Ranking nanobody mutants against histidinol-phosphatase

The target is histidinol-phosphatase: MRLALFDLDNTLLGGDSDHAWGDYLCERGFLDPIAYKTRNDEFYQDYLAGKLDNAAYLNFCLEILGRTEMAVLDAWHSDYMRDCIEPIVLPQALELLKKHRDAGDKLVIITATNRFVTAPIAARLGVETLIATECEMVDGRYSGRSTDIPCFREGKVTRLNRWLEETGYSLDDSYFYSDSMNDLPLLEQVANPVAVDPDPNLRAEAEKRGWPVISLRG

The starting nanobody, numbered sequentially along its chain, is: EVQLVESGGGLVKPGGSLRLSCAASGFTFSDYNMAWFRQAPGKEREFVSAINLKGFPIYADSVKGRFTISRDNAKNSLYLQMNSLRAEDTAVYYCARVDAGEYVWLSSELEYWGQGTLVTVSS

Computed backbone of the complex, before any changes:
């Protein structure tokens, strides 16, 4: 069975699900927008300076999960799906997923955004297999920290290879759809890399390598 | 002194309705998020509904569509309209203050609670 791998944010969605989650919480008053923005700006400056502590940043993004009852998180996520995610589900992304599904391909979403945010989105898109950044669970609740290797850049390749080993799938004739240069390590591993609405760096790289460049936005 | 006083509990038949009130004093009510929790006999306290500073409500799945939370900042009051009541809604209902600056939404970490009002749903 051939693999069809998809990035989620800005590829199958017309926006970034993690950013939308933070915006939802701030706009609805469940996070302090000033305190959140201040800390986020500090991490961004560290990123620009090449000194970002990835674990600290992931823990910052996940803190609210550790301070919130599961029932409250579920209620927030349900509203977030209706108000923030449904409007950015791309009709052409649904068509692309259907094309691969009809061809008998195994559909996999592989995303840097954490599993709490993305699992209901994957379900909405009809994709059963999700490889995402994992959230640590302690005694049935989120701890507010990430766990396992982040599903980002080379970490996507590591997480995918582990999944391939566990399931017996291979990358033979595989597809991978992504918008971001951050995904170059995985794009280089698949048989049919496809740039989707790419950032300028990925667009240039795709043209240089002869990779298809497509749009799902119009 | 922070005070939260619930009222409006009572005995009601399945399918009936009740409206709970929580009178708040000792703080600037409009500056805080507010929530309802409940505790059935022998069970842990569980989330029912919350409403933030801007009036946006959220509901546990078990009560969505049946319960409506609201607030009246002019009267320093929080309300819970409970419709289509079921036996599993039987519990002591608690009003809680959620600190806007400490975004903590765990019942074990909330500092200010009312004394509770008993709701019994029985045929």
């Amino acid at each position: 069975m051939r693999l069809a791998l998809f990035d989620l944010d800005n590829t199958l969605l017309g926006g970034d699900s993690d950013h939308a989650w933070g915006d939802y919480l701030c706009e609805r008053g469940f996070l302090d927008p000033i305190a959140y923005k201040t800390r986020n700006d500090e991490f961004y400056q560290d990123y620009l300076a090449g000194k970002l502590d990835n674990a600290a940043y992931l823990n910052f993004c996940l803190e609210i999960l550790g301070r919130t009852e599961m029932a409250v998180l579920d209620a927030w996520h349900s509203d977030y799906m209706r108000d923030c995610i449904e409007p950015i589900v791309l009709p052409q992304a649904l068509e692309l997923l259907k094309k691969h599904r009809d061809a008998g391909d195994k559909l996999v979403i592989i995303t840097a955004t954490n599993r709490f945010v993305t699992a209901p989105i994957a379900a909405r898109l009809g994709v059963e297999t999700l490889i995402a950044t994992e959230c640590e669970m302690v005694d049935g609740r989120y701890s507010g920290r990430s766990t396992d290797i982040p599903c980002f850049r080379e970490g996507k390749v590591t997480r995918l290879n582990r999944w391939l080993e566990e399931t017996g799938y291979s990358l033979d004739d595989s597809y991978f759809y992504s918008d971001s240069m951050n995904d170059l390590p995985l794009l280089e591993q698949v048989a049919n890399p496809v740039a989707v609405d790419p950032d300028p760096n990925l667009r240039a790289e795709a043209e240089k390598r002869g990779w298809p460049v497509i749009s799902l936005r119009g | 002194e922070v005070q939260l006083v619930e009222s409006g509990g009572g005995l009601v038949k399945p399918g009936g309705s009740l409206r709970l009130s929580c009178a708040a004093s000792g703080f600037t009510f409009s500056d805080y998020n507010m929530a309802w929790f409940r505790q059935a006999p022998g069970k842990e306290r569980e989330f029912v509904s919350a409403i933030n500073l801007k009036g946006f409500p959220i509901y546990a799945d078990s009560v969505k569509g049946r319960f409506t939370i609201s607030r009246d900042n002019a009267k320093n009051s929080l309300y819970l309209q409970m419709n289509s009541l079921r036996a599993e809604d039987t519990a002591v209902y608690y009003c809680a203050r959620v600190d806007a600056g400490e975004y903590v939404w765990l019942s074990s970490e909330l500092e200010y609670w009312g004394q509770g009002t008993l709701v019994t749903v029985s045929s």

All the structures and binding effects described here are computed, and none has been measured.

1. What does L53→S do in the binder's CDR2? Predicted binding stays about the same. Neither leucine nor serine keeps a lasting contact with the target, which probably explains why exchanging a greasy side chain for a small polar one matters so little. The starting design remains the parent sequence, the one from which the next mutant is made and against which it is judged.

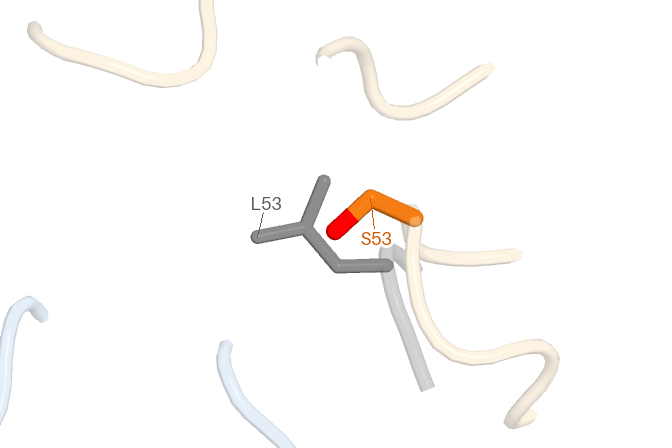
L53→S is shown with the old side chain in gray and the new one in orange; target residues are blue in the close-ups, though none is near enough to appear here. Dashes in these pictures mark polar contacts in a single prediction; the text goes by what most predictions agree on, which may be fewer bonds.

2. How does W105→H, in CDR3, fare? The mutant ranks worse. Tryptophan rests against target F30, T68 and W76, while its backbone forms hydrogen bonds with the backbone of target R67 and E69. With histidine, no reliable binding arrangement emerges, so we can only infer that the smaller, more polar ring covers this largely aromatic patch poorly. W105 stays.

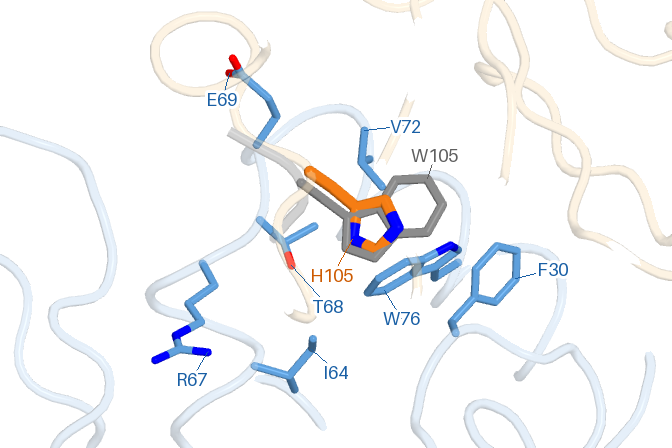
W105→H is shown among target residues including F30, R67, T68, E69 and W76.

3. What happens with N52→Y in CDR2? Predicted affinity is lower. Asparagine makes a hydrogen bond to the backbone of target R28, whereas the tyrosine mutant cannot be placed on the target with confidence. A short side chain that already reaches the target's main chain may leave little room for a ring. The parent sequence is unchanged.

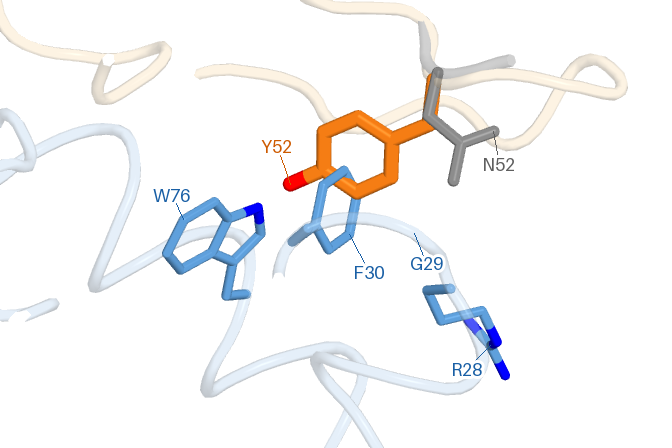
N52→Y is laid onto the parent's pose beside target R28, G29, F30 and W76.

4. What is the effect of F56→I, also in CDR2? The mutant ranks about level with the parent sequence. Phenylalanine lies against target R28, and isoleucine does the same, while binder I58 picks up a contact with target D79. Nonpolar bulk seems to be enough beside this arginine, with or without a ring. F56 is retained.

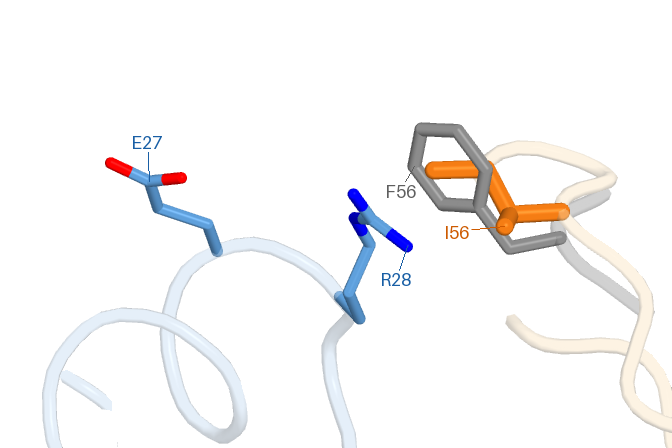
F56→I appears next to target E27 and R28.

5. How does the CDR2 mutation K54→L compare? It is predicted to impair binding. Lysine forms a hydrogen bond with the backbone of target E27, and the leucine mutant's position on the target is uncertain. Leucine's side chain cannot donate a hydrogen bond, so losing that polar link is a plausible cause. The parent sequence keeps K54.

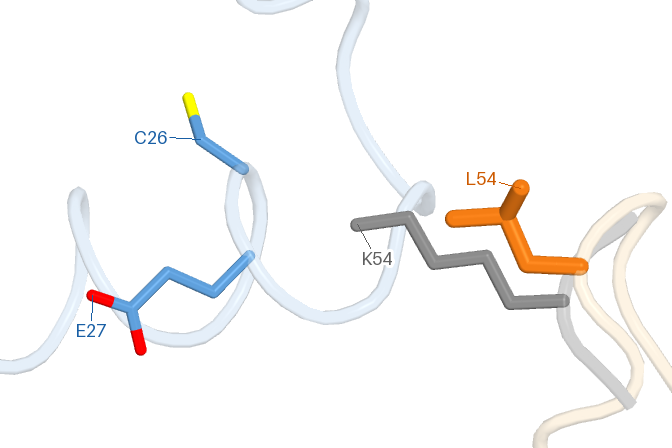
K54→L is drawn with target C26 and E27.

6. What about N52→F, back at binder position 52? This mutant underperforms in silico and is set aside. Phenylalanine has no side-chain group to replace asparagine's hydrogen bond to the backbone of target R28, and the modelled complex is unreliable. Since tyrosine and phenylalanine both rank below asparagine, the likely trouble is the bulky ring they share.

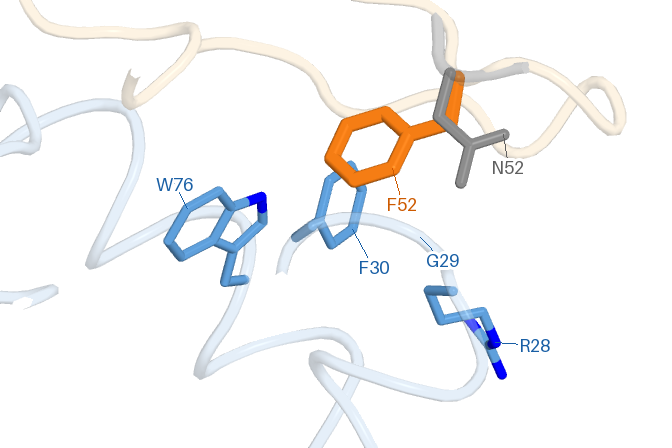
N52→F is superimposed on the parent's pose near target R28, G29, F30 and W76.

7. What does W105→N do to the CDR3 interface? Predicted binding is weaker. Tryptophan spans target F30, T68 and W76, but the asparagine mutant gives no trustworthy structure from which to read new contacts. As with histidine, a smaller polar side chain probably cannot stand in for the broad face of the indole ring. The mutation is dropped.

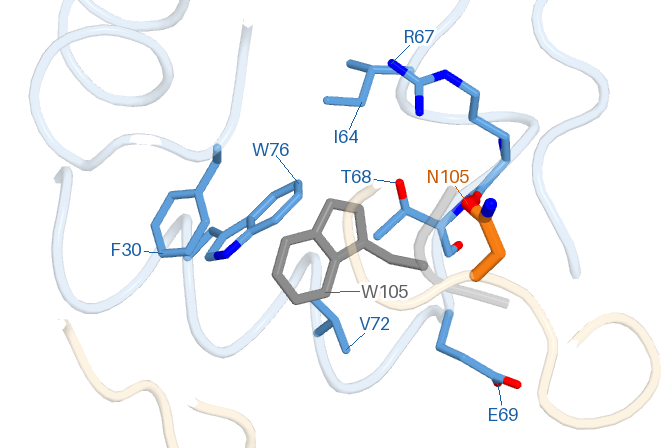
W105→N is shown with target F30, I64, R67, T68, E69, V72 and W76.

8. Where does V104→T, in CDR3, rank? It ranks better, and the mutant becomes the parent sequence. Valine only grazes target R67, and so does threonine, which has nearly the same shape but carries a hydroxyl in place of a methyl. Next door, binder Y103 loses its contact with target F30. A more polar side chain may suit this lightly engaged position, but the contacts do not explain the gain.

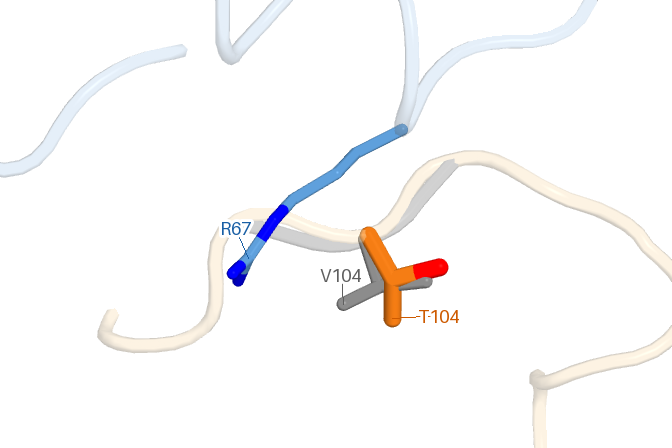
V104→T is pictured beside target R67.

9. What follows from I58→Q in CDR2? Predicted affinity is much lower. Isoleucine nestles against target F30 and W76, the same aromatic pair that binder W105 touches. The glutamine mutant has no well-defined placement, probably because its amide would give up hydrogen bonds with water to sit on a mostly nonpolar surface. I58 is kept.

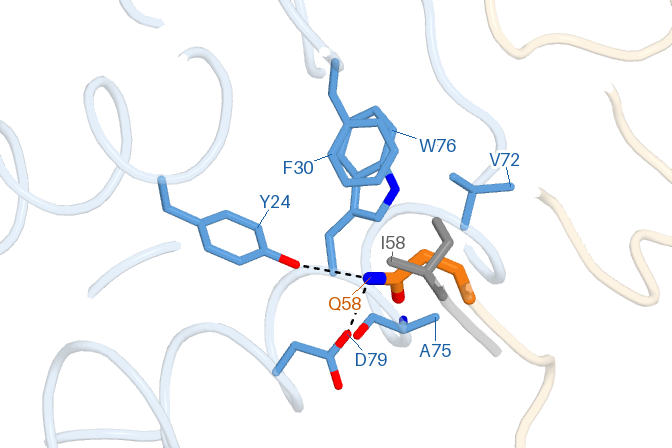
I58→Q appears among target Y24, F30, V72, A75, W76 and D79.

10. How does the binder respond to S107→R in CDR3? The mutant ranks far worse and is not carried forward. Serine forms hydrogen bonds to target E69 through both its backbone and its side chain. Arginine might look like a natural partner for that glutamate, yet no dependable complex is predicted. Its length may crowd the close backbone approach, and nearby target R67 and R141 may repel its charge.

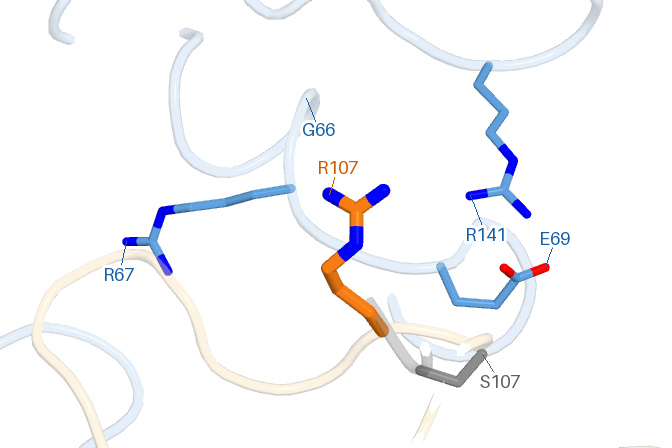
S107→R is drawn with target G66, R67, E69 and R141.

11. What does the neighbouring CDR3 mutation L106→E bring? Predicted binding is much weaker. Leucine lies along target R67, T68, E69 and R141, whereas the glutamate mutant's contacts cannot be assigned with confidence. Charged residues have nonpolar stems, and leucine probably makes use of those. Glutamate would put a charge against these stems and close to target E69, which may outweigh any attraction to the arginines. L106 remains.

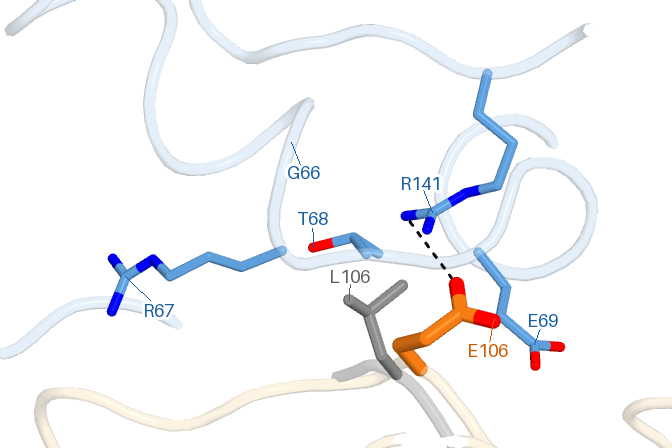
L106→E is shown alongside target G66, R67, T68, E69 and R141.

12. How does S107→A fare in CDR3? It is predicted to improve binding, and it joins V104→T in the parent sequence. Alanine keeps the backbone hydrogen bond to target E69 and gives up the one made by serine's hydroxyl. A lost bond does not by itself explain a gain, though the hydroxyl may have cost more to strip of water than its bond repaid. Taken with the arginine result, this suggests that small size and the backbone bond matter most here.

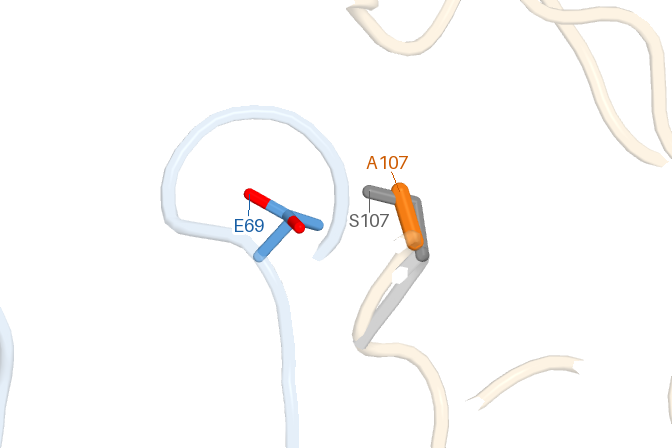
S107→A is pictured next to target E69.

13. What happens when CDR3 takes T104→Y? The mutant underperforms in silico by a wide margin, so threonine stays. Tyrosine presses against target R67, which threonine merely brushes. Elsewhere, however, binder I58 loses touch with target A75, binder W105 parts from target V72, and the binder's framework residue K64 loses its hydrogen bond to target S78. The large ring may gain its local contact by shifting the rest of the binder, a reason to inspect the whole interface after any mutation.

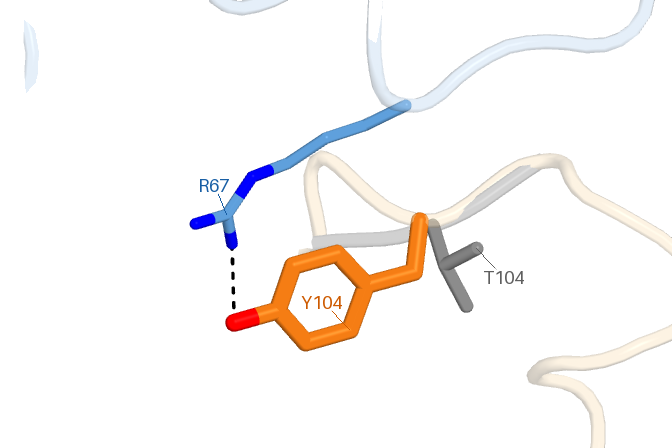
T104→Y appears beside target R67.

14. What is the result of I58→H in CDR2? It is predicted to impair binding severely. In the current parent sequence, isoleucine contacts target F30, A75 and W76; with histidine, the binder's placement is unresolved. Histidine is aromatic but also polar, and together with the glutamine result this points to a need for a hydrophobic side chain of about isoleucine's shape. The parent sequence stands.

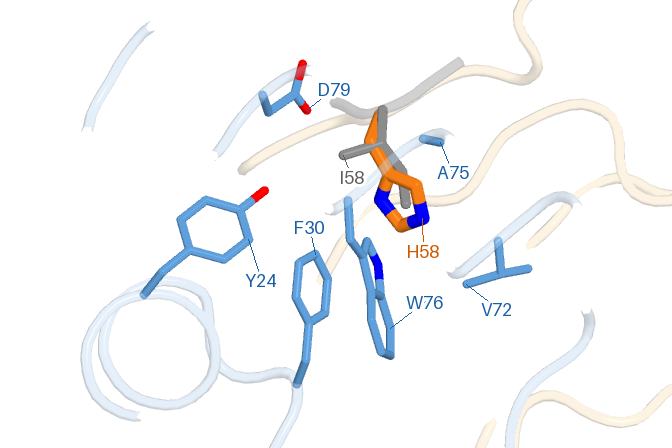
I58→H is drawn among target Y24, F30, V72, A75, W76 and D79.

15. How does W105→N compare now that the parent sequence carries V104→T + S107→A? Predicted affinity is far lower. Here the CDR3 tryptophan touches target V72 as well as F30, T68 and W76, and its backbone still pairs with that of target R67 and E69. Asparagine again yields no credible bound structure. The nearby mutations apparently do nothing to relieve the dependence on tryptophan, which is retained.

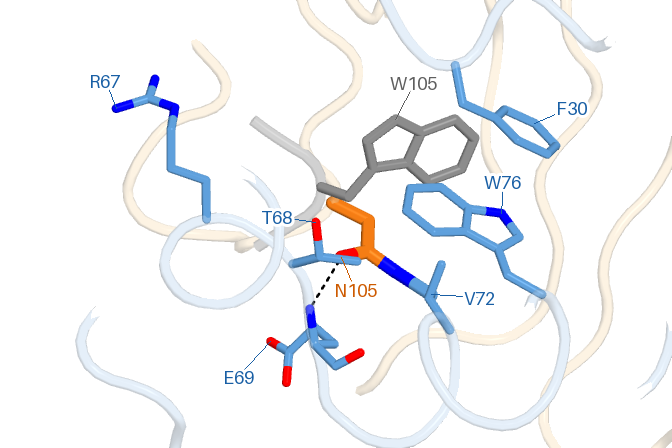
W105→N is shown with target F30, R67, T68, E69, V72 and W76.

16. What does N52→S do in CDR2? Predicted binding is much stronger, and this mutant becomes the parent sequence. Serine preserves the hydrogen bond to the backbone of target R28 and also tucks against target G29 and F30. Binder N33, in CDR1, gains hydrogen bonds to the backbone of those same two residues, and binder K54 regains its bond to the backbone of target E27. Binder K64 loses its bond to target S78, and binder L106 its contact with target R141. The shorter side chain probably lets CDR1 and CDR2 settle closer to the target's loop, which would also explain why both aromatic replacements rank worse.

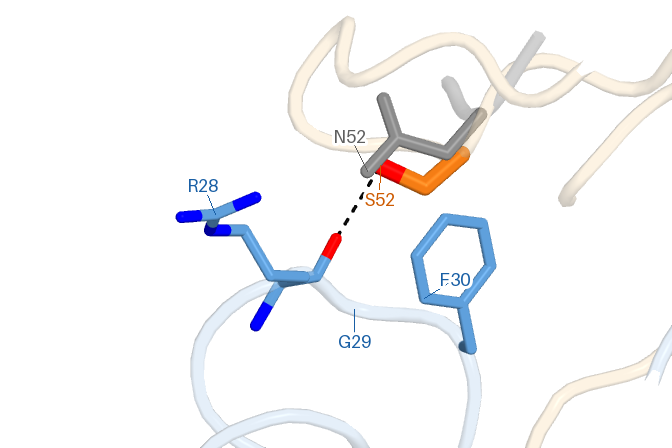
N52→S is pictured with target R28, G29 and F30.

17. Where does Y103→L, in CDR3, leave the design? Predicted affinity is essentially unchanged. Tyrosine contacts target L31, Y36, R39, E63 and I64, while leucine reaches only target L31 and A35. Both make a hydrogen bond from their backbone to target R67. That bond and the contact with target L31 may be what counts, since tyrosine's wider reach brings no clear advantage. Y103 stays.

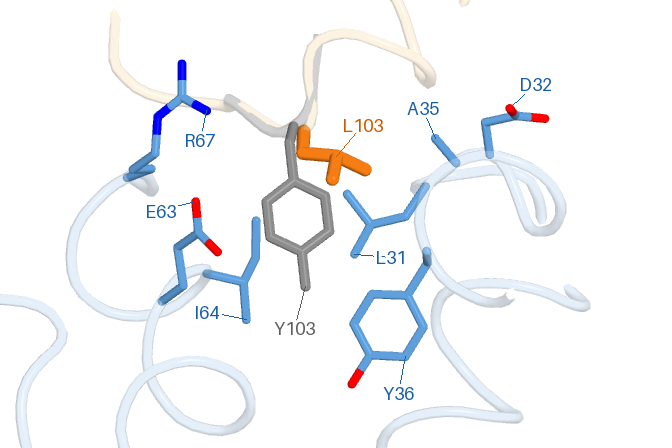
Y103→L appears among target L31, D32, A35, Y36, E63, I64 and R67.

The best design in the series carries N52→S + V104→T + S107→A. It ranks far better than the starting nanobody, and its interface is predicted with confidence. Its sequence is: EVQLVESGGGLVKPGGSLRLSCAASGFTFSDYNMAWFRQAPGKEREFVSAISLKGFPIYADSVKGRFTISRDNAKNSLYLQMNSLRAEDTAVYYCARVDAGEYTWLASELEYWGQGTLVTVSS

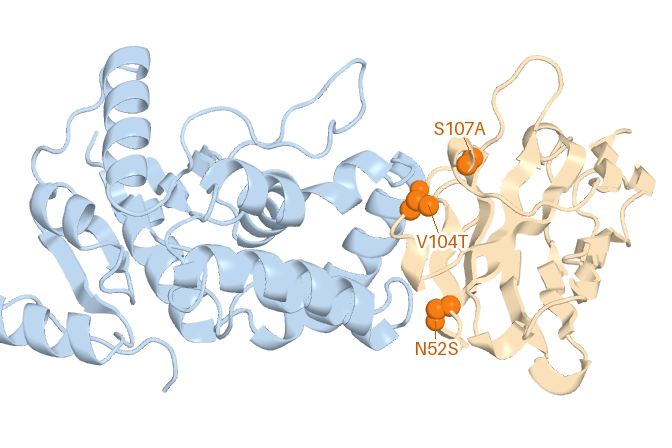
The whole final complex is shown with the target in pale blue, the binder in pale orange and the side chains from N52→S + V104→T + S107→A as orange spheres.

What, then, does this target want from a binder? The predictions favor hydrophobic cover over target F30 and W76, supplied by tryptophan at binder position 105 and isoleucine at 58. They also favor a CDR3 whose backbone, at positions 105 to 107, forms hydrogen bonds with target R67 and E69. Along that stretch they prefer a compact threonine at 104, a nonpolar leucine at 106 and a small alanine at 107.

Against the target backbone from E27 to F30, the predictions favor a small hydrogen-bonding serine at binder position 52, supported by binder N33 and K54. In the final model, binder F47 also rests on target A71 and V72, and salt bridges join binder K64 to target D79 and binder E109 to target R67, although no mutant tests those three binder positions.

Binder positions 53, 56 and 103 look more forgiving, each tolerating the one replacement tried. The changes to avoid, according to the predictions, are aromatic rings at 52 or 104, polar side chains at 58 or 105, leucine at 54, glutamate at 106 and arginine at 107.